Target, a glutathione S-transferase family protein from Pseudomonadota: MEPVLFYGVPQGCSFGSIVALEWLGKPYRLCRMEMMEQPWDARFAKVNPRFKTPALLTEDDETLSESLAILLHAASRNPEHPLGVRHGSAEADRLHQMLSYLVSDFFAAFNPLWVLYDGAAGIGPLADKGVDASHQELLLTVARTDIAEQCAYLDGLLADRQWLLGERSVADAYLAGVGRWVAYHNRNYGLFELEGAYQNLAGYLRRLDDDPAVQFARAIERGEQPVGQGHFKGHVSLRELESRLVA

Starting binder, a 94-residue minibinder: VDQDLIFSLVLLFRSREGFKRWMRRENKKKVKSKEEKEKLEKRIEELADIIYTPNFLENLEEFLEKVKVKDYNFDIVLKLMREFVEFLDKKLKS

A model of the two together, with the target as the first chain:
């Protein structure tokens, strides 16, 4: 059976998994999960009891959650593919190290801005505690400093290579997704000038924007009907997957 | 339509409880009596019933087409949140 990636919209952490599936060139299907159509169908608990995306229903009818796990699964199950890694290899270690950095340091650097977003709007759990201008400035300062540090690190790394690990990998697919938060939050908060301060990273992200798999994933998020490279076999619903989701 | 702007507004409405909390804060100074508070809670539930449906994105896109925002920062996103709620209020009354 074809694997099914459950992805969330309008934007989110699922983007990199869609890009990776397109780059792998093997048949797959998608199941769209609308953030605003909650509560989701209760059957989704069989896919991911935490009710989050991305999630993957594998070819063997097993479920995985977390971008890191899904991307490592895709790479390890395809060792002969250019994106693949052999289990236990030095290449697998370097991929795991890079993905771990991107999750734990790069993506996490934005966390104070998500707290700021909810706090300034008065919608998050801290709204009742009072998030004043000094708290907002602290959150902004912490995030700006940490994000700048991560951008500087990646910028230096990309000075002499086209891809994070030298060759294209699923780590680049992940960064194609989460790298979008740099421009997104910069639009909201005026953090820094990406093009002026981090020229290699900026050029890398622009090159990814031109990648057919990245353009496909953006069209999928928008609800369009892109064809891609012929590997996407169409959307499927949770109801249609019920027989594969055995408790 | 700008996908980052859609995402920003979706984030503001992503939690039914977060929306209700925001509505109560926005109306705290205007709503004093028991009767006014009861009316506010009814309005909140009516708005929530429109927001948390499959039609949310269609309504949001319709609103954004009317306001035609070109440049924005977070302050403008918060302004748009208030304006979108007003847009939905008008739909409830028509």
């Amino acid at each position: 059976m074809e694997p099914v990636l459950f992805y969330g919209v309008p934007q989110g952490c699922s983007f990199g998994s869609i890009v990776a599936l397109e780059w792998l060139g093997k048949p797959y299907r998608l199941c769209r999960m609308e953030m605003m159509e909650q509560p989701w169908d209760a059957r989704f608990a069989k896919v991911n009891p935490r009710f989050k995306t991305p999630a993957l229903l594998t070819e063997d009818d097993e479920t995985l959650s977390e971008s890191l796990a899904i991307l490592l699964h895709a790479a390890s199950r395809n060792p002969e593919h250019p994106l693949g890694v052999r289990h236990g290899s030095a290449e697998a270690d370097r991929l795991h190290q890079m993905l771990s950095y991107l999750v734990s340091d790069f993506f996490a650097a934005f966390n104070p801005l998500w707290v700021l977003y909810d706090g300034a709007a008065g919608i998050g759990p801290l709204a009742d505690k009072g998030v004043d201008a000094s708290h907002q400035e602290l959150l902004l300062t912490v995030a700006r400093t940490d994000i700048a540090e991560q951008c500087a690190y990646l910028d230096g790394l990309l000075a002499d290579r086209q891809w994070l690990l030298g060759e294209r990998s699923v780590a680049d697919a992940y960064l194609a997704g989460v790298g979008r938060w740099v421009a997104y939050h910069n639009r909201n908060y005026g953090l820094f000038e990406l093009e002026g301060a981090y020229q290699n990273l900026a050029g890398y992200l622009r090159r990814l924007d031109d990648d057919p798999a990245v353009q496909f994933a953006r069209a999928i998020e928008r609800g369009e009907q892109p064809v891609g490279q012929g590997h996407f076999k169409g959307h499927v619903s949770l109801r249609e997957l019920e027989s594969r989701l055995v408790a | 339509v700008d996908q980052d702007l859609i995402f920003s507004l979706v984030l503001l409405f992503r939690s039914r409880e977060g929306f209700k909390r925001w509505m109560r804060r926005e109306n705290k100074k205007k709503v004093k009596s028991k009767e006014e508070k009861e009316k506010l809670e009814k309005r909140i539930e009516e708005l929530a019933d429109i927001i948390y449906t499959p039609n949310f994105l269609e309504n949001l896109e319709e609103f954004l087409e009317k306001v035609k925002v070109k440049d924005y920062n977070f302050d403008i996103v918060l302004k748009l949140m208030r304006e979108f709620v007003e847009f939905l209020d008008k739909k409830l009354k028509s």

The binder's first helix lies across target Pro10, Gln11, Trp114, Tyr117 and Tyr184. Other parts of the binder reach target Met36, the stretch around Ala120 and Ile123, and Arg187 to Tyr189. All structures and binding outcomes here come from computation, with nothing measured by experiment.

Each candidate mutates the binder and is compared with the best design so far, initially the starting one. Its mutations carry forward only where stated.

## Candidate 1

Isoleucine goes in place of Gly18, serine in place of Leu57 and glutamate in place of Leu78. Gly18 grazes target Ile123, Leu57 grazes Glu34, and Leu78 rests against Ala121.

Predicted affinity falls. Ile18 meets target Ile123, but Ser57 has no stable partner and Glu78 only skims Ala120. Exchanging two leucines for polar residues may cost hydrophobic packing.

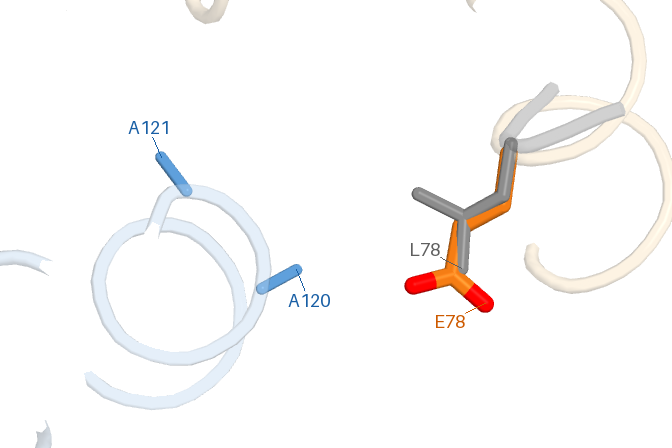
Glutamate in place of Leu78 near target Ala120 and Ala121, with the old side chain gray, the new one orange and target residues blue. The close-ups each come from a single predicted structure, whose polar contacts are dashed; the text follows the consensus of the predictions, so the two can differ.

## Candidate 2

This candidate has aspartate in place of Ser8, which hydrogen-bonds to target Tyr117 and Tyr184, and glutamate in place of Tyr52, which lies against target Met36.

The pair is predicted to be neutral. Asp8 bonds to both tyrosines and adds a salt bridge to target Arg187, while Glu52 loses Met36. Gain and loss may cancel.

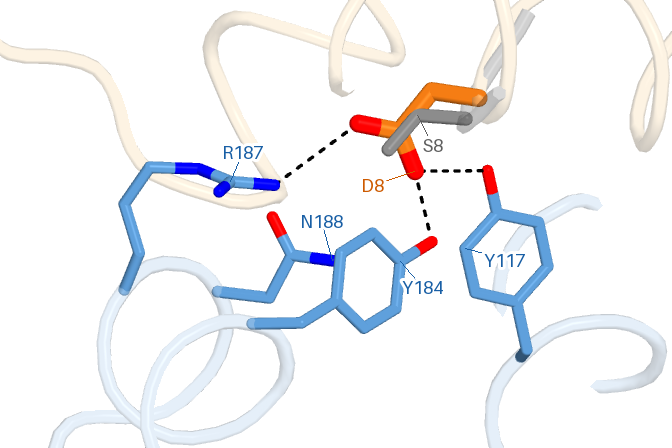
Aspartate in place of Ser8, with target Tyr117, Tyr184, Arg187 and Asn188.

## Candidate 3

Alanine goes in place of Phe7 and histidine in place of Phe13. Phe7 nestles among target Pro10, Gln11, Trp114, Trp181 and Tyr184; Phe13 touches Met36.

Predicted affinity is lower. Ala7 only brushes target Tyr184, His13 hardly reaches Met36, and the binder's hydrogen bonds to Gln11 disappear. A methyl group probably leaves the aromatic pocket underfilled, though Phe13's loss may contribute.

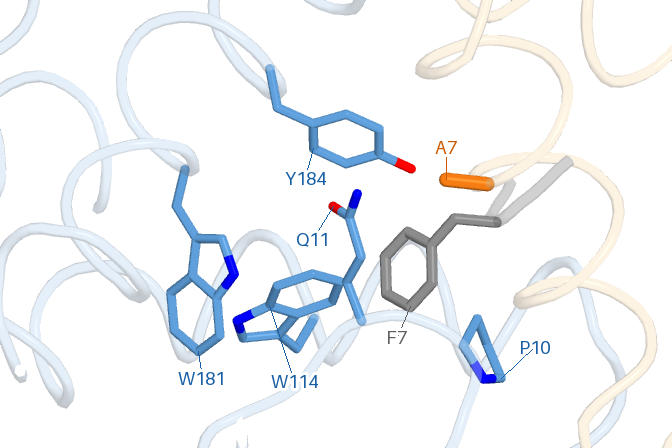
Alanine in place of Phe7, with target Pro10, Gln11, Trp114, Trp181 and Tyr184.

## Candidate 4

The mutations are valine in place of Phe56, which contacts target Met36, and arginine in place of Met81, which grazes target Ile123.

Predicted affinity rises, and both carry forward in the new best design so far. Val56 keeps the Met36 contact, and Arg81 hydrogen-bonds to the backbone of target Ala120. Binder Arg14 also gains contacts with target Gln38 and Ile123. Arginine's reach to a backbone carbonyl may help, but neither mutation is tested alone.

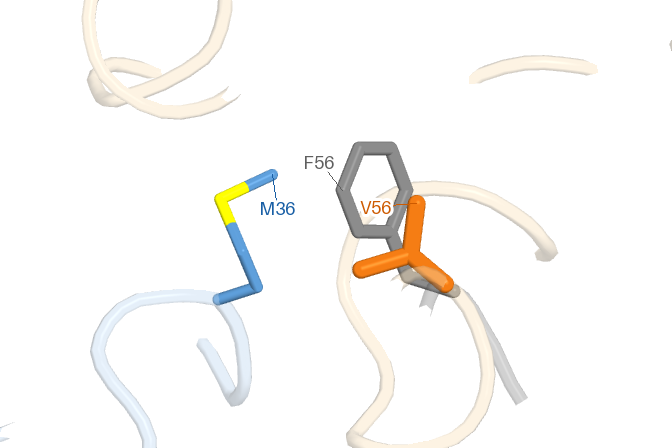
Valine in place of Phe56, beside target Met36.

## Candidate 5

Valine goes in place of Leu11, tryptophan in place of Leu12 and leucine in place of Ser15. Leu11 sits against target Trp114 and Tyr117, Leu12 against Ala120, and Ser15 against Ile123.

Predicted affinity falls sharply. The new residues keep those partners, and Trp12 adds target Tyr117 and Ala121, so the contacts do not explain the drop. Valine's shorter reach and lower helix propensity, or tryptophan's bulk, could be responsible.

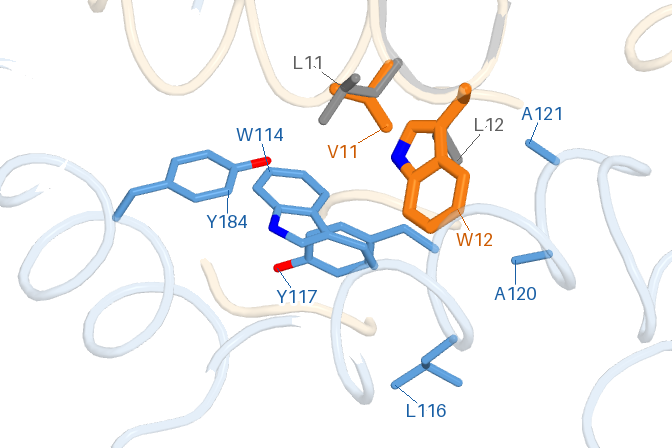
Valine in place of Leu11 and tryptophan in place of Leu12, with target Trp114, Tyr117, Ala120 and Ala121.

## Candidate 6

Here the binder has tyrosine in place of Leu12, which touches target Ala120, and asparagine in place of Pro54, which touches target Glu34 and Glu37.

The combination is predicted to be deleterious. Tyr12 covers target Ala120 and Ala121, but Asn54 finds no lasting partner, and binder Asp2 loses its salt bridge to target Arg187. A larger ring may shift the helix, or removing proline may loosen its loop.

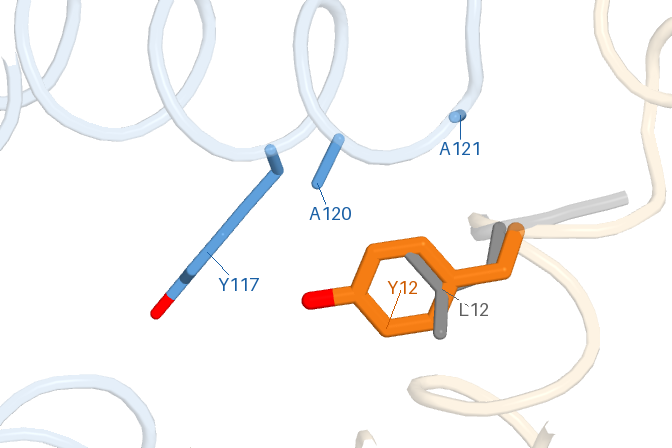
Tyrosine in place of Leu12, with target Tyr117, Ala120 and Ala121.

## Candidate 7

Lysine goes in place of Leu12, next to target Ala120, and aspartate in place of Tyr52, which rests on target Met36 and Gln38.

Predicted affinity is much lower. Lys12 contacts target Ala120 and Ala121, whereas Asp52 scarcely meets Gln38, and the binder's hydrogen bonds to Gln38 and Met36 vanish. A charge may suit the alanine patch poorly, and the grip on the Met36 loop appears to slip.

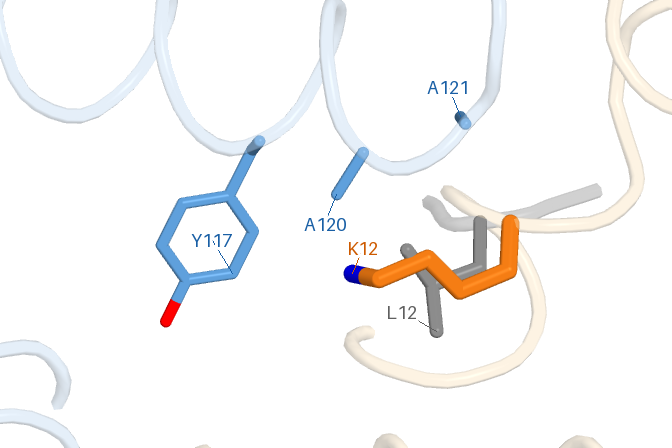
Lysine in place of Leu12, with target Tyr117, Ala120 and Ala121.

## Candidate 8

This candidate carries lysine in place of Arg14 and phenylalanine in place of Tyr52. Arg14 forms a salt bridge with target Asp118, hydrogen-bonds to Gln38 and touches Ile123; Tyr52 contacts Met36 and Gln38.

Predicted affinity is essentially unchanged. Lys14 keeps target Asp118 and Ile123, and Phe52 keeps Met36. Both lose Gln38, suggesting that those contacts are dispensable while the charge and ring remain.

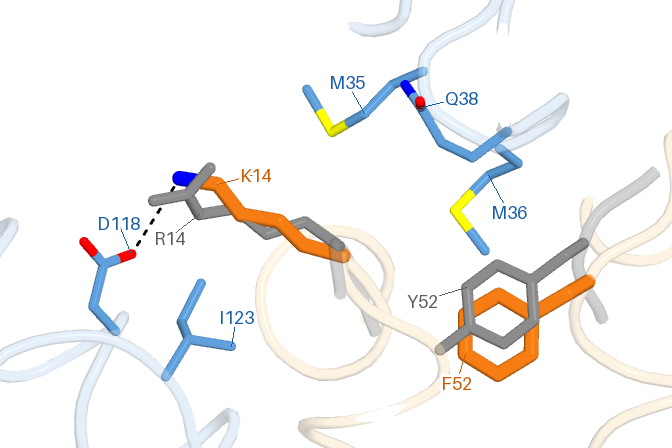
Lysine in place of Arg14 and phenylalanine in place of Tyr52, with target Met36, Gln38, Asp118 and Ile123.

## Candidate 9

Tyrosine goes in place of Val10, serine in place of Thr53 and tryptophan in place of Tyr72. Val10 touches target Pro10, Met35 and Met36, Thr53 shares a backbone hydrogen bond with Met36, and Tyr72 lies against Arg187.

Predicted affinity is higher, making this the best design so far, with all three mutations carried forward. Tyr10 keeps valine's partners, Trp72 spans target Tyr184 and Arg187, and Ser53 gives up the backbone bond. The larger rings plausibly bury more surface, although their separate contributions are unknown.

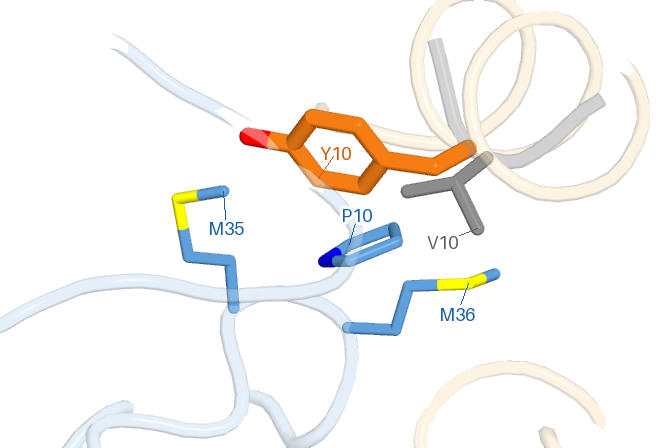
Tyrosine in place of Val10, with target Pro10, Met35 and Met36.

## Candidate 10

The binder takes valine in place of Leu11, tyrosine in place of Ser53 and phenylalanine in place of Pro54. Leu11 contacts target Trp114 and Tyr117; the other two just brush Glu37.

The set is predicted to be strongly deleterious. Val11 keeps its neighbors, Tyr53 reaches target Gln38 and Pro39, and Phe54 makes no consistent contact. Binder Phe7 loses target Trp181 and binder Ser8 loses target Tyr117, suggesting a less well seated first helix.

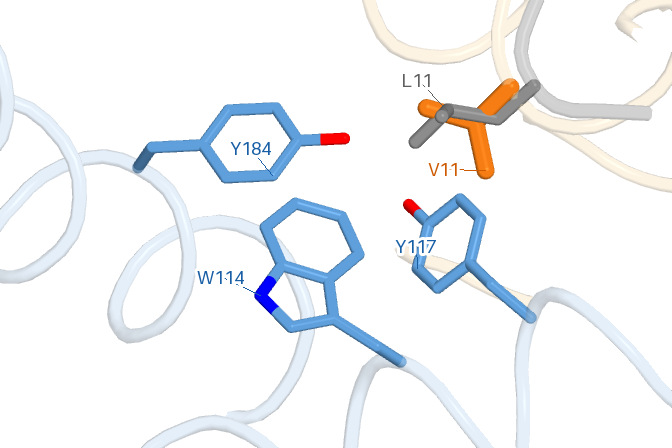
Valine in place of Leu11, with target Trp114, Tyr117 and Tyr184.

## Candidate 11

Glutamate goes in place of Asp2, and valine in place of both Asp4 and Phe7. Asp2 pairs with target Arg187, Asp4 hydrogen-bonds to Gln11 and touches Tyr184, and Phe7 occupies the aromatic pocket.

Predicted affinity falls steeply. Glu2 preserves the salt bridge. Val4 meets target Tyr184 and Arg187 but cannot bond to Gln11 through its side chain, and Val7 loses Pro10 and Trp114. As with alanine, a smaller residue at position 7 probably leaves space unfilled.

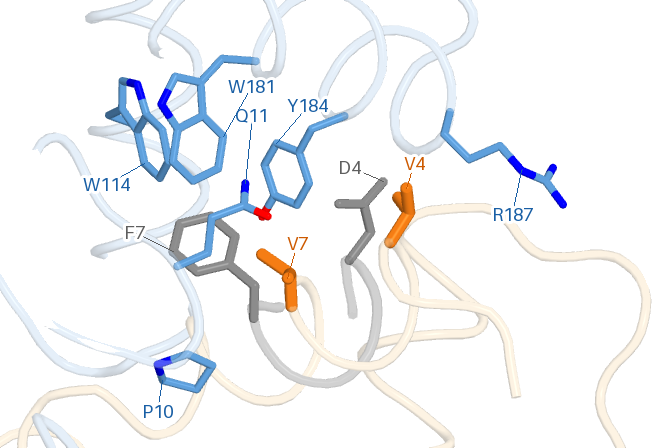
Valine in place of Phe7 and of Asp4, with target Pro10, Gln11, Trp114, Trp181, Tyr184 and Arg187.

## Candidate 12

The mutations are glycine in place of Ser8 and valine in place of Arg25. Ser8 hydrogen-bonds to target Tyr117 and Tyr184; Arg25 bonds to the backbone of target Ala127 and Asp128 and lies along Lys129.

Predicted affinity is lower. Gly8 hardly touches the tyrosines, and Val25 only skims target Asp128. Both positions lose hydrogen bonds, a likely cause, and glycine may also destabilize the helix.

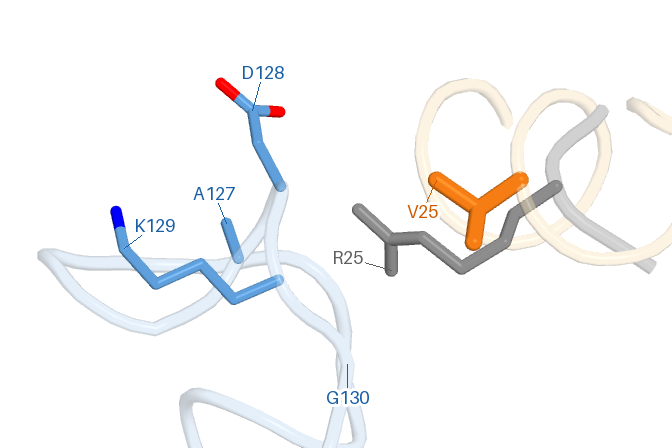
Valine in place of Arg25, with target Ala127, Asp128, Lys129 and Gly130.

## Candidate 13

Lysine goes in place of Arg25, which bonds to the backbone of target Ala127 and Asp128, and isoleucine in place of Leu78, now only grazing target Ala120.

Together they are predicted to be neutral. Lys25 retains the bond to Ala127, and Ile78 remains peripheral. A long, positively charged donor seems sufficient at position 25.

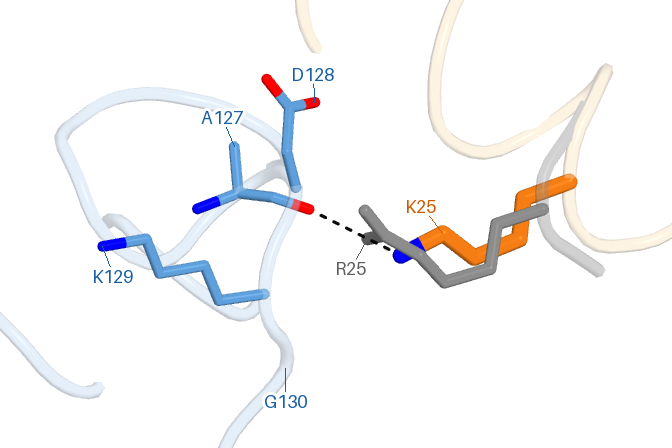
Lysine in place of Arg25, with target Ala127, Asp128, Lys129 and Gly130.

## Candidate 14

This candidate has glutamate in place of Gln3, phenylalanine in place of Leu11 and isoleucine in place of Arg25. Gln3 contacts target Gln11 and Arg222, Leu11 meets Trp114 and Tyr117, and Arg25 bonds to Ala127 and Asp128.

Predicted affinity is far lower. Glu3 gains a salt bridge to target Arg222 and Phe11 adds Met35, but Ile25 touches Asp128 without hydrogen bonding. Binder Gln3's bond to target Gln11 is gone, as is Asp4's. The ring at position 11 may displace the helix, compounding the loss at position 25.

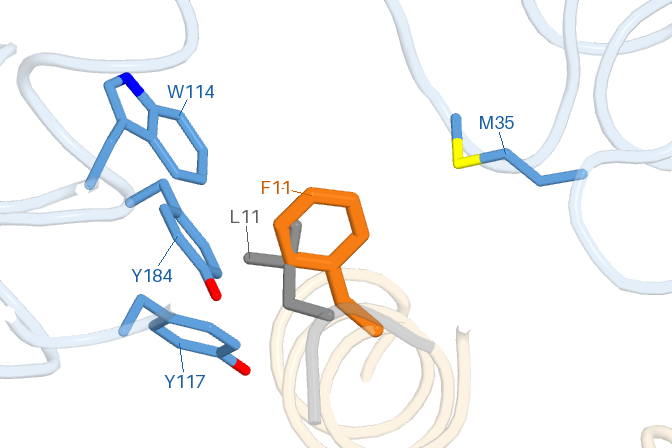
Phenylalanine in place of Leu11, with target Met35, Trp114, Tyr117 and Tyr184.

## Candidate 15

Valine goes in place of Leu11, against target Trp114 and Tyr117, and asparagine in place of Arg14, which engages target Gln38, Asp118 and Ile123.

Predicted affinity falls. Val11 keeps its partners, while Asn14 holds only target Gln38. Losing the Asp118 salt bridge, which lysine preserved, is a plausible cause, though valine may share the cost.

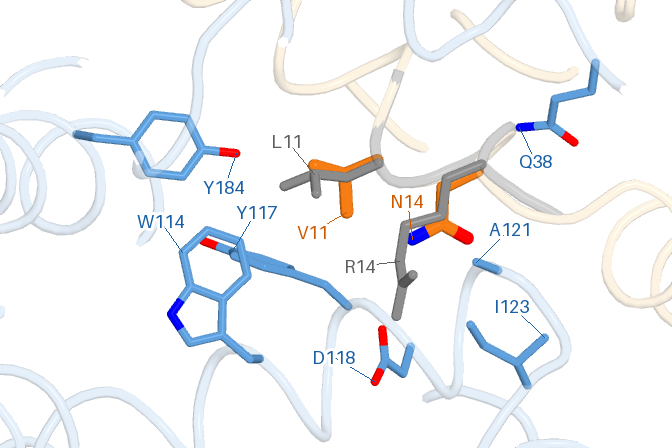
Valine in place of Leu11 and asparagine in place of Arg14, with target Gln38, Trp114, Tyr117, Asp118 and Ile123.

## The final design

Candidate 9 is the best overall, with a confidently modelled interface and a predicted affinity far higher than the starting binder's. It has tyrosine in place of Val10, serine in place of Thr53, valine in place of Phe56, tryptophan in place of Tyr72 and arginine in place of Met81.

Final sequence: VDQDLIFSLYLLFRSREGFKRWMRRENKKKVKSKEEKEKLEKRIEELADIIYSPNVLENLEEFLEKVKVKDWNFDIVLKLRREFVEFLDKKLKS

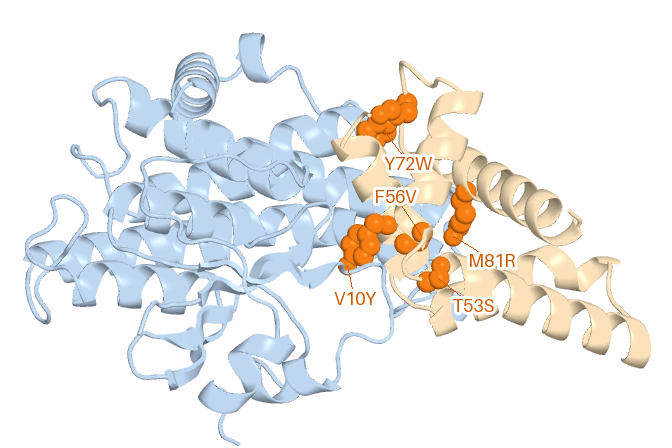
The final complex, with the target pale blue, the binder pale orange and side chains that differ from the start as orange spheres.

## What this target wants

Because mutations always came in groups, preferences at single positions are inferences. The predictions favor a closely fitted first helix: Phe7 in the pocket lined by target Trp114, Trp181 and Tyr184, Leu11 against Trp114 and Tyr117, and Leu12 beside Ala120. Around this core, they favor a small hydrogen-bonding residue at binder position 8, and arginine or lysine at 14 and 25, facing target Asp118 and the Ala127 backbone respectively.

The candidates with higher predicted affinity bring in Tyr10 over target Met35 and Met36, Trp72 against Tyr184 and Arg187, and Arg81 toward the Ala120 backbone.

The predictions disfavor shrinking binder Phe7, replacing Leu11 with valine or phenylalanine, putting an aromatic or lysine at 12, replacing Pro54, and removing the positive charge at 14 or 25.